Student: This site is a chemical puzzle. The target, a DUF1273 domain-containing protein from Bacillota, offers a mostly helical surface where greasy leucines sit among charged and polar side chains. A binder must cover the grease without stranding the polar groups. The starting binder is a nanobody, and both chains are numbered sequentially as shown.

Target sequence: MRKDITEYKMATITGRQLKIEQTELPENIRRVAFTGHRDLKKYPDFSALKLYEAAEKCILRGAKEFYCGMARGFDLLAGECVLSLKKLYPDIKLVAYIPFETQYETMTDEEIARYMHLKDCADPLLSETFFDSYVRWCMTYRDDRLVEKADVLIAFLREEKGGTAYTVKKFLRKKGDAVLYV

Starting nanobody sequence: QVQLVESGGGLVQAGGSLKVSCAASGRPFVIYALAWFRQAPGKEREFVSGIDWDGRTYYADSVKGRFTISRDNTKNTVSLQMDSLKPEDTAVYYCAAALLLGGRYDDPSAYDYWGQGTQVTVSS

Folding the sequences together gives this model.
């Protein structure tokens, strides 16, 4: 029987050391996008070091633009990772792809403070807010724009279903296999 | 990898001042958030002060107004100036570093690297 591509990736993680594998990165990378889960407390295996290493690996291969969906959880940490690495690599840019103007309104006060700081530091020319208010498809629209821009996707994927799995599947289908799983 | 080494601890009378410093080696210091924690005998380690990679500072309520954290990215050091010291400040002071805090500046589990500590003793 056929397995879903997300199931294939997830199933090979459990119970063994996998260097999953990360395909060979392109020699020249320009644009990187992030995708990952919103509730990181569910996933105690998250590693800031792996996120930094993945992003820095892309920088060393030429990446200049880092596209962030600005959602709570992984996206906020990914944006902060980019701002921190900008201290070493001043030419890199954080690009905020915001699905709607008030994306932050369900976040905690601490998350809103981080969100607003990232938005203030993001490149104003490349960053976009796609809709004035919530519409049912706004998250998918934003994710499609991330996939279209990215040469490489950095993914924190732990579930077979959900927005992260969908974004990874779309990238694999439309852009190829340059996904760094963190 | 980063290694952290504290210095500057010692004995001081109540009301006095002391500066502890932490030197880091390894990966460039500028990308780390940094903090001081302290632990008195028989007590749990507690947050004292922190400074993130963009220079934002944080203080425990018990030390606000008396302690000042600073970082020098060219010397790879973080320092804690401690003024108006009280006997209750007596502890081993630990330097800690993290790549990402995610807002968890006062949570010891958010910090990846730790020094071995320096003793600060405040006498009456």

How does the nanobody approach this surface?

Tutor: In the starting model, CDR1 and CDR2 lie along the target's L83, S84, K87 and L88, while CDR3 places L99 and L100 among the target's A48, L49, Y52 and L77. D54 reaches the target's H117, and R27 pairs with its E56. Structures and effects alike come from a structure prediction model and how it scores the interface; no experiment has confirmed any of them.

Student: Take the mutant I31V+G103L first. One mutation trims a CDR1 side chain, and the other adds a greasy one in CDR3. What happens?

Tutor: It is strongly disfavored by the calculation, so the parent sequence stays as it is. I31 packs on the target's L88 and makes a backbone hydrogen bond to S84, while G103 merely comes near E110 and R114. In the mutant, neither residue is placed with confidence. A bulky leucine may not suit a spot where glycine sat, but the two mutations came together, so the blame can't be assigned.

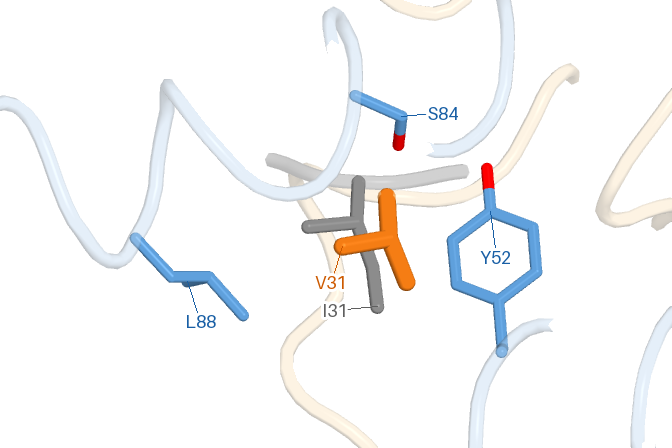
Close-up of I31V, with the old side chain gray, the new one orange, and the target's Y52, S84 and L88 blue. Here and below, any dashes link polar atoms that lie close in one sampled model; the text counts only contacts that most of the models share.

Student: Next is R27L+L100R+G102R, which removes a positive charge from CDR1 and puts two into CDR3.

Tutor: The calculation strongly disfavors this one too, and the parent sequence is unchanged. R27 had a salt bridge with the target's E56, L100 packed on A48, Y52, L77 and E80, and the backbone of G102 hydrogen-bonded to R114. None of these contacts is confidently predicted in the mutant. A charged side chain is probably costly where L100 met mostly greasy surface, though the three mutations can't be separated.

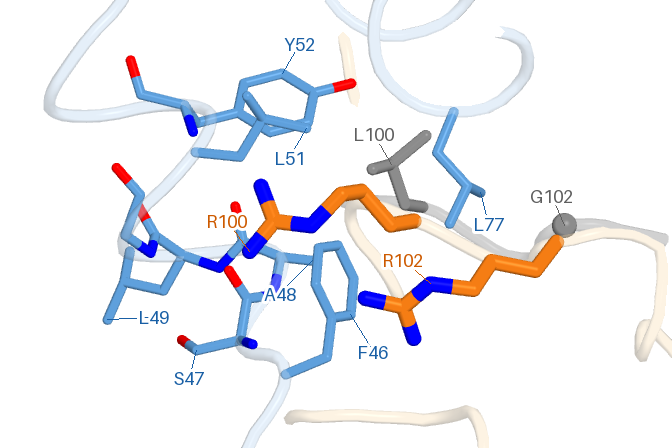
Close-up of L100R and G102R laid onto the earlier design's pose, near the target's A48, L49, Y52 and L77.

Student: What about T57I+Y105R, with one mutation in CDR2 and one in CDR3?

Tutor: The calculation is neutral here, and the parent sequence is kept. Neither T57 nor I57 touches the target steadily. Y105 had no steady contact either, but R105 forms a salt bridge with the target's E110, and the backbone of W53 gains a hydrogen bond to K87. Against that, V30 loses its packing on K87, L99 its backbone hydrogen bond to Y52, and L100 its packing on L77. The gains and losses may simply offset each other.

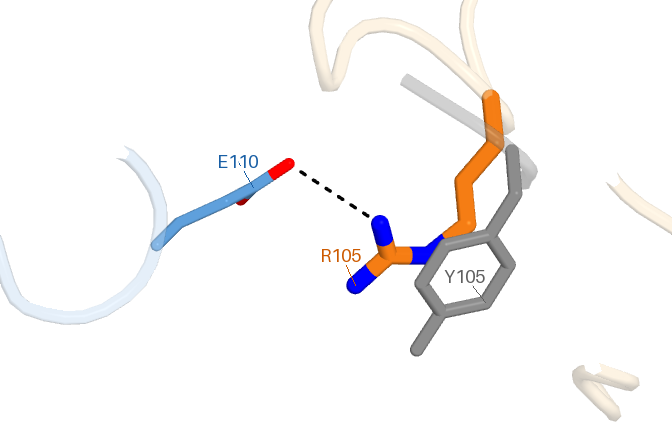
Close-up of Y105R beside the target's E110.

Student: Now two neighbors in CDR2 change at once: W53F+D54E. One swaps aromatic rings, and the other lengthens an acid.

Tutor: This mutant is favored by the calculation, and both mutations carry forward into the parent sequence. F53 packs on the target's L83, S84 and K87, just as W53 did. E54 keeps the hydrogen bond to H117 and now packs on it as well. The longer acid may cover the histidine better, but the pair was tested together, so the gain can't be credited to either mutation.

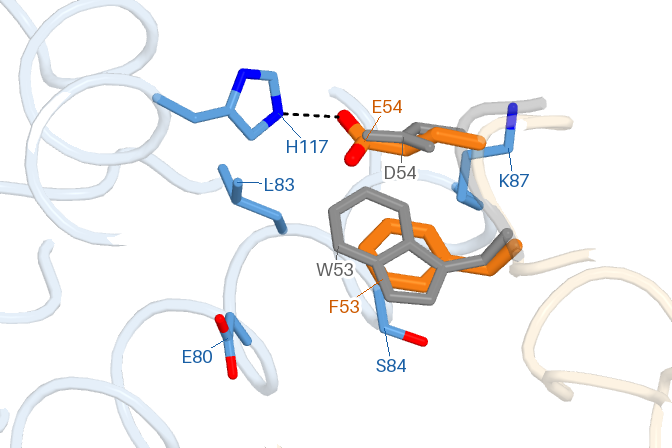
Close-up of W53F and D54E near the target's L83, S84, K87 and H117.

Student: With F53 and E54 in place, consider L100M, a single mutation in CDR3 that trades one greasy side chain for a more flexible one.

Tutor: Disfavored by the calculation, so L100 stays. In the current parent sequence L100 packs on the target's A48, E80 and C81. M100 packs on A48, L51, Y52, L77 and C81, which is a longer list. Contacts therefore don't explain the loss. One possibility is that the floppier methionine pays more to be held in place.

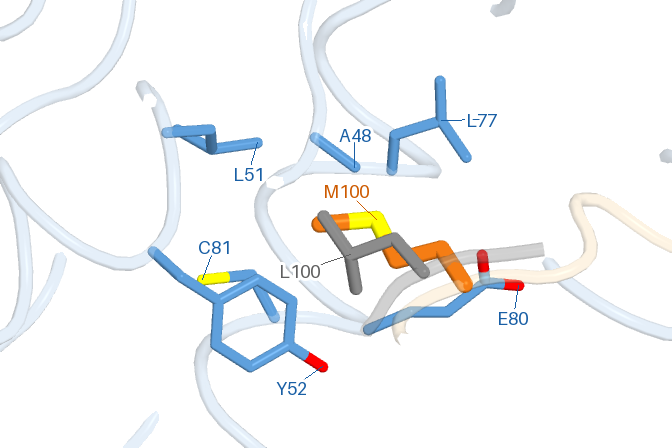
Close-up of L100M among the target's A48, L51, Y52, L77, E80 and C81.

Student: Its neighbor is next: L99G, which removes the whole side chain.

Tutor: The calculation disfavors it strongly, and L99 is retained. L99 packs on the target's L49 and Y52, whereas G99 has no confident placement there. Since this mutation stands alone, the effect belongs to position 99. Glycine has no side chain to cover that greasy patch, which probably accounts for much of the drop.

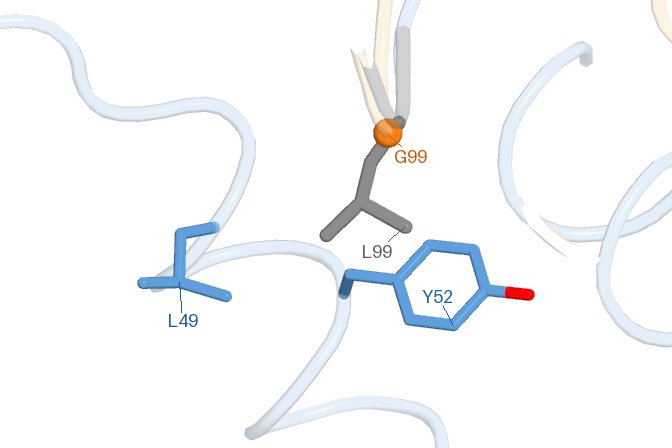
Close-up of L99G laid onto the earlier design's pose, beside the target's L49 and Y52.

Student: Then I31L+L100W, which reshapes a greasy residue in CDR1 and enlarges one in CDR3.

Tutor: Again the verdict is strongly disfavored, and neither mutation is kept. I31 packs on the target's Y52 and L88 with a backbone hydrogen bond to S84, and L100 packs on A48, E80 and C81. Both sets of contacts lose their confident placement. Tryptophan may be too large for the space leucine fills, but I31L changed at the same time, so that remains a guess.

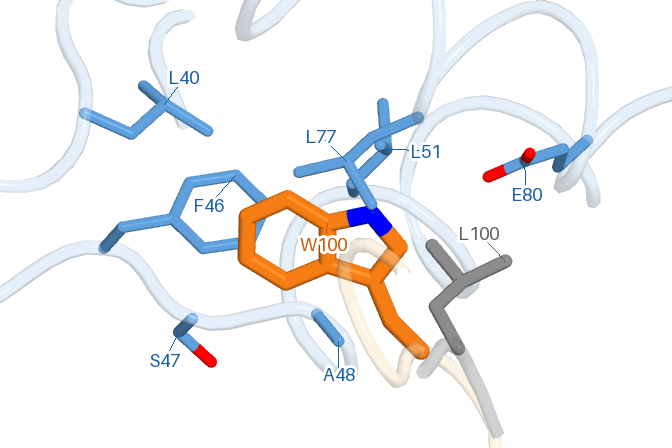
Close-up of L100W laid onto the earlier design's pose, near the target's A48, L51, L77 and E80.

Student: Consider P28T in CDR1, a rigid residue replaced by a small polar one.

Tutor: This mutation is favored by the calculation and joins the parent sequence. Oddly, the direct contacts shrink: P28 packed on the target's L88, while T28 only grazes it. Nearby, I31 gains packing on S84 but loses its backbone hydrogen bond there. The contacts don't account for the gain. Losing proline's rigidity may let CDR1 settle differently, but that is only an inference.

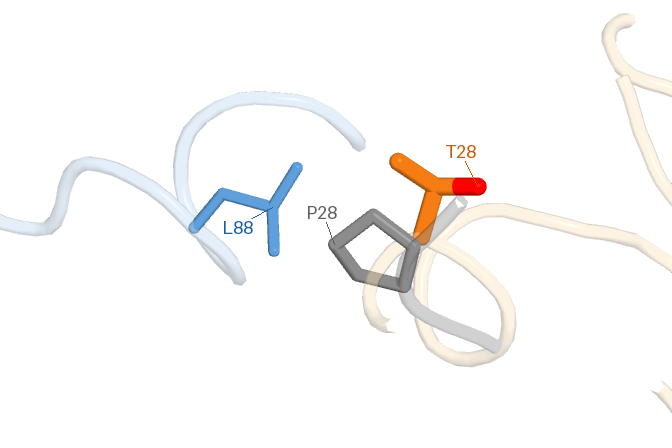
Close-up of P28T near the target's L88.

Student: The next mutant touches all three loops: I31V+E54D+L99M.

Tutor: It comes out disfavored by the calculation, so I31, E54 and L99 all remain. V31 keeps the packing on the target's Y52, S84 and L88 and regains a backbone hydrogen bond to S84. D54 holds its hydrogen bond to H117 but drops the packing. M99 still packs on L49 and Y52, yet loses A48 and the backbone hydrogen bond to Y52. The shorter acid and the altered CDR3 contacts may both contribute; the mutant can't say which matters more.

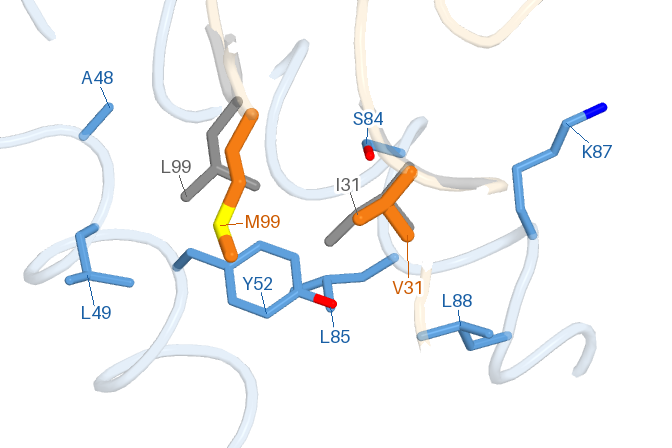
Close-up of I31V and L99M near the target's A48, L49, Y52, S84 and L88.

Student: How does Y32A fare, a single cut from a large aromatic to a small side chain in CDR1?

Tutor: The calculation disfavors it, and Y32 stays for now. Neither Y32 nor A32 has a steady contact with the target, so the interface offers no explanation. The tyrosine might help hold the nanobody's own loop in shape, but the contacts can't show that.

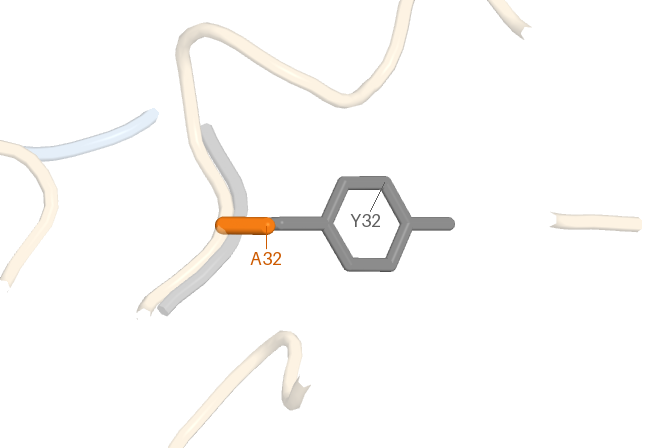
Close-up of Y32A, with no target residue close enough to be drawn.

Student: F53Y adds just one hydroxyl group in CDR2. Does that matter?

Tutor: Apparently so: the mutation is disfavored by the calculation, and F53 is kept. Both side chains pack on the target's L83, S84 and K87, so the listed contacts don't separate them. The added hydroxyl may be poorly satisfied there, a cost that phenylalanine avoids.

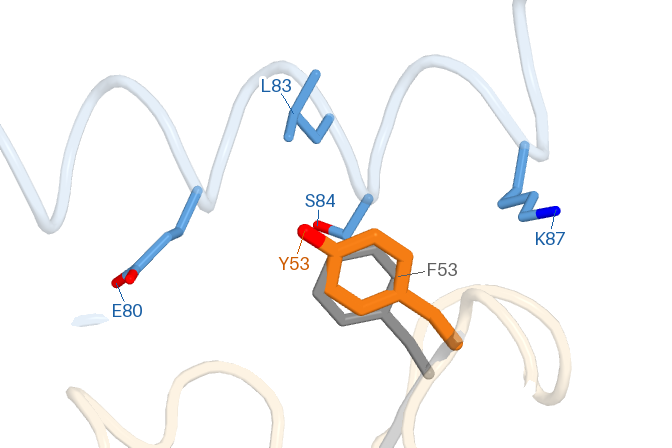
Close-up of F53Y near the target's L83, S84 and K87.

Student: R56S, also in CDR2, swaps a long charged side chain for a short polar one.

Tutor: No real change, according to the calculation, so the parent sequence keeps R56. That arginine only skims the target's H117, and S56 has no steady contact at all. With so little contact to lose, a neutral result is unsurprising.

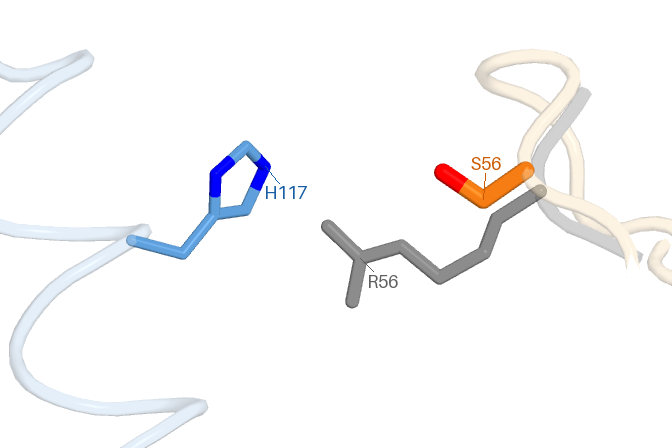
Close-up of R56S near the target's H117.

Student: The next mutant is I31T+Y32A+Y105R. Two of these mutations have appeared before, Y32A alone and Y105R alongside T57I.

Tutor: Together they are favored by the calculation, and all three enter the parent sequence. T31 retains the packing on the target's Y52, S84 and L88 and adds a hydrogen bond to Y52. A32 and R105 make no steady contact, so the earlier salt bridge to E110 does not reappear. In CDR3, L100 gains L51 and loses E80, D112 gains L49, and L99 gives up A48 and its backbone hydrogen bond to Y52. Threonine's hydroxyl is a plausible contributor, but I31T was never tested alone.

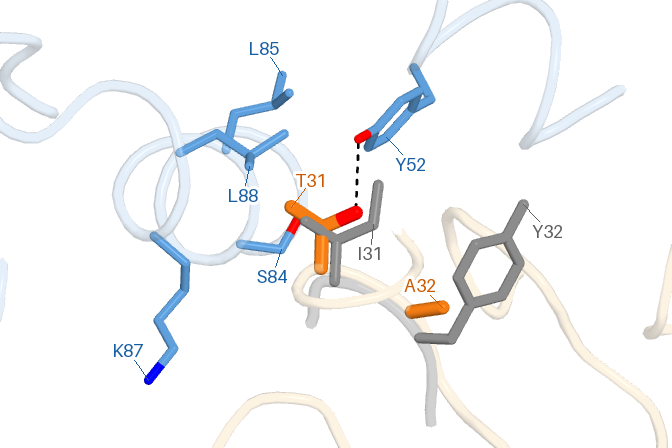
Close-up of I31T and Y32A near the target's Y52, S84 and L88.

Student: With T31 now in the parent sequence, what does T31W do?

Tutor: It is strongly disfavored by the calculation, and T31 stays. T31 has its hydrogen bond to the target's Y52 and packs on Y52, S84 and L88; W31 has no steady contact. The disturbance spreads, too: F53 loses its packing on L83 and S84, and E54 its hydrogen bond to H117. Tryptophan is probably too bulky for this spot.

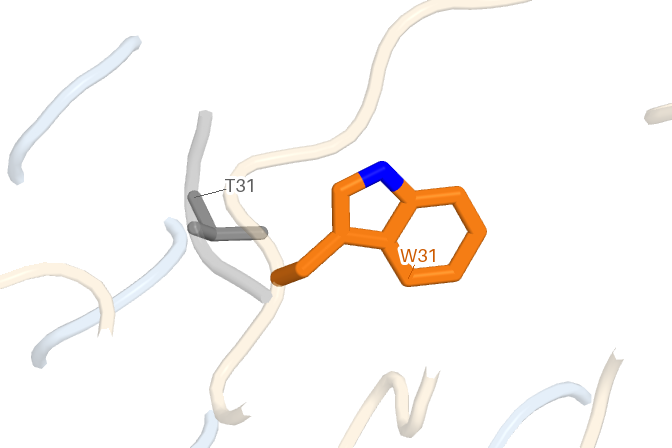
Close-up of T31W with the old binder laid onto the new pose, where no target residue is close enough to be drawn.

Student: And E54L, which replaces the acid in CDR2 with a greasy side chain of similar size?

Tutor: The calculation strongly disfavors that mutation, so E54 remains. L54 still packs on the target's H117, but the hydrogen bond is gone. Leucine's side chain can't form one, which suggests that packing alone doesn't satisfy the histidine.

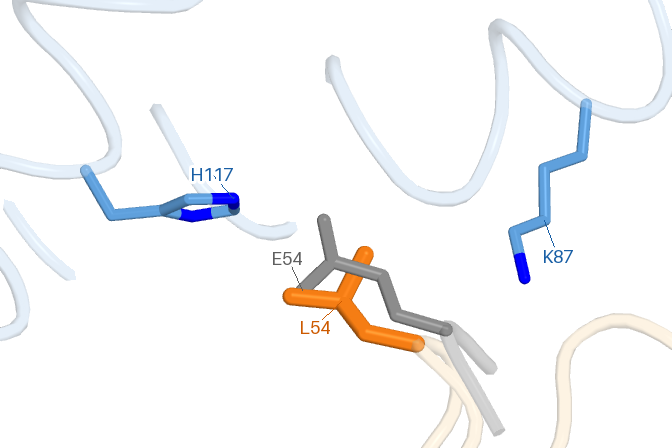
Close-up of E54L near the target's K87 and H117.

Student: Where does that leave the best design?

Tutor: The best design is the parent sequence carrying P28T+I31T+Y32A+W53F+D54E+Y105R. It is strongly favored over the starting nanobody by the calculation, with a confidently predicted interface.

Final nanobody sequence: QVQLVESGGGLVQAGGSLKVSCAASGRTFVTAALAWFRQAPGKEREFVSGIDFEGRTYYADSVKGRFTISRDNTKNTVSLQMDSLKPEDTAVYYCAAALLLGGRRDDPSAYDYWGQGTQVTVSS

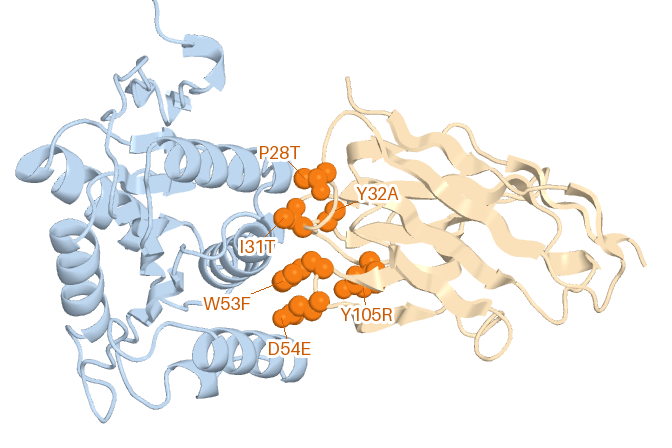
The whole final complex, with the target pale blue, the binder pale orange, and the side chains that differ from the start shown as orange spheres.

Student: So what does this target want from a binder?

Tutor: The predictions favor leucines at 99 and 100, covering the target's A48, L49, L51, Y52, L77 and C81. L99G and L100M each lose ground alone, while arginine or tryptophan at 100 fails only in combined mutants. At 53, they favor a plain aromatic ring against L83, S84 and K87; phenylalanine does better than tyrosine there, though its gain over tryptophan came alongside D54E.

At 54, the target's H117 calls for an acid that can hydrogen-bond. Glutamate looks better than aspartate, but only from combined mutants, and leucine fails alone. At 31, a compact side chain fits beside Y52, S84 and L88. Threonine adds a hydrogen bond, though its benefit is not isolated, and tryptophan is one to avoid.

Threonine is favored over proline at 28 for reasons the contacts don't reveal. Alanine at 32 loses alone yet sits within a favored trio, so its value depends on context or on its partners. Positions 56 and 105 show little direct grip in the later models, so they look like poor places to seek large gains.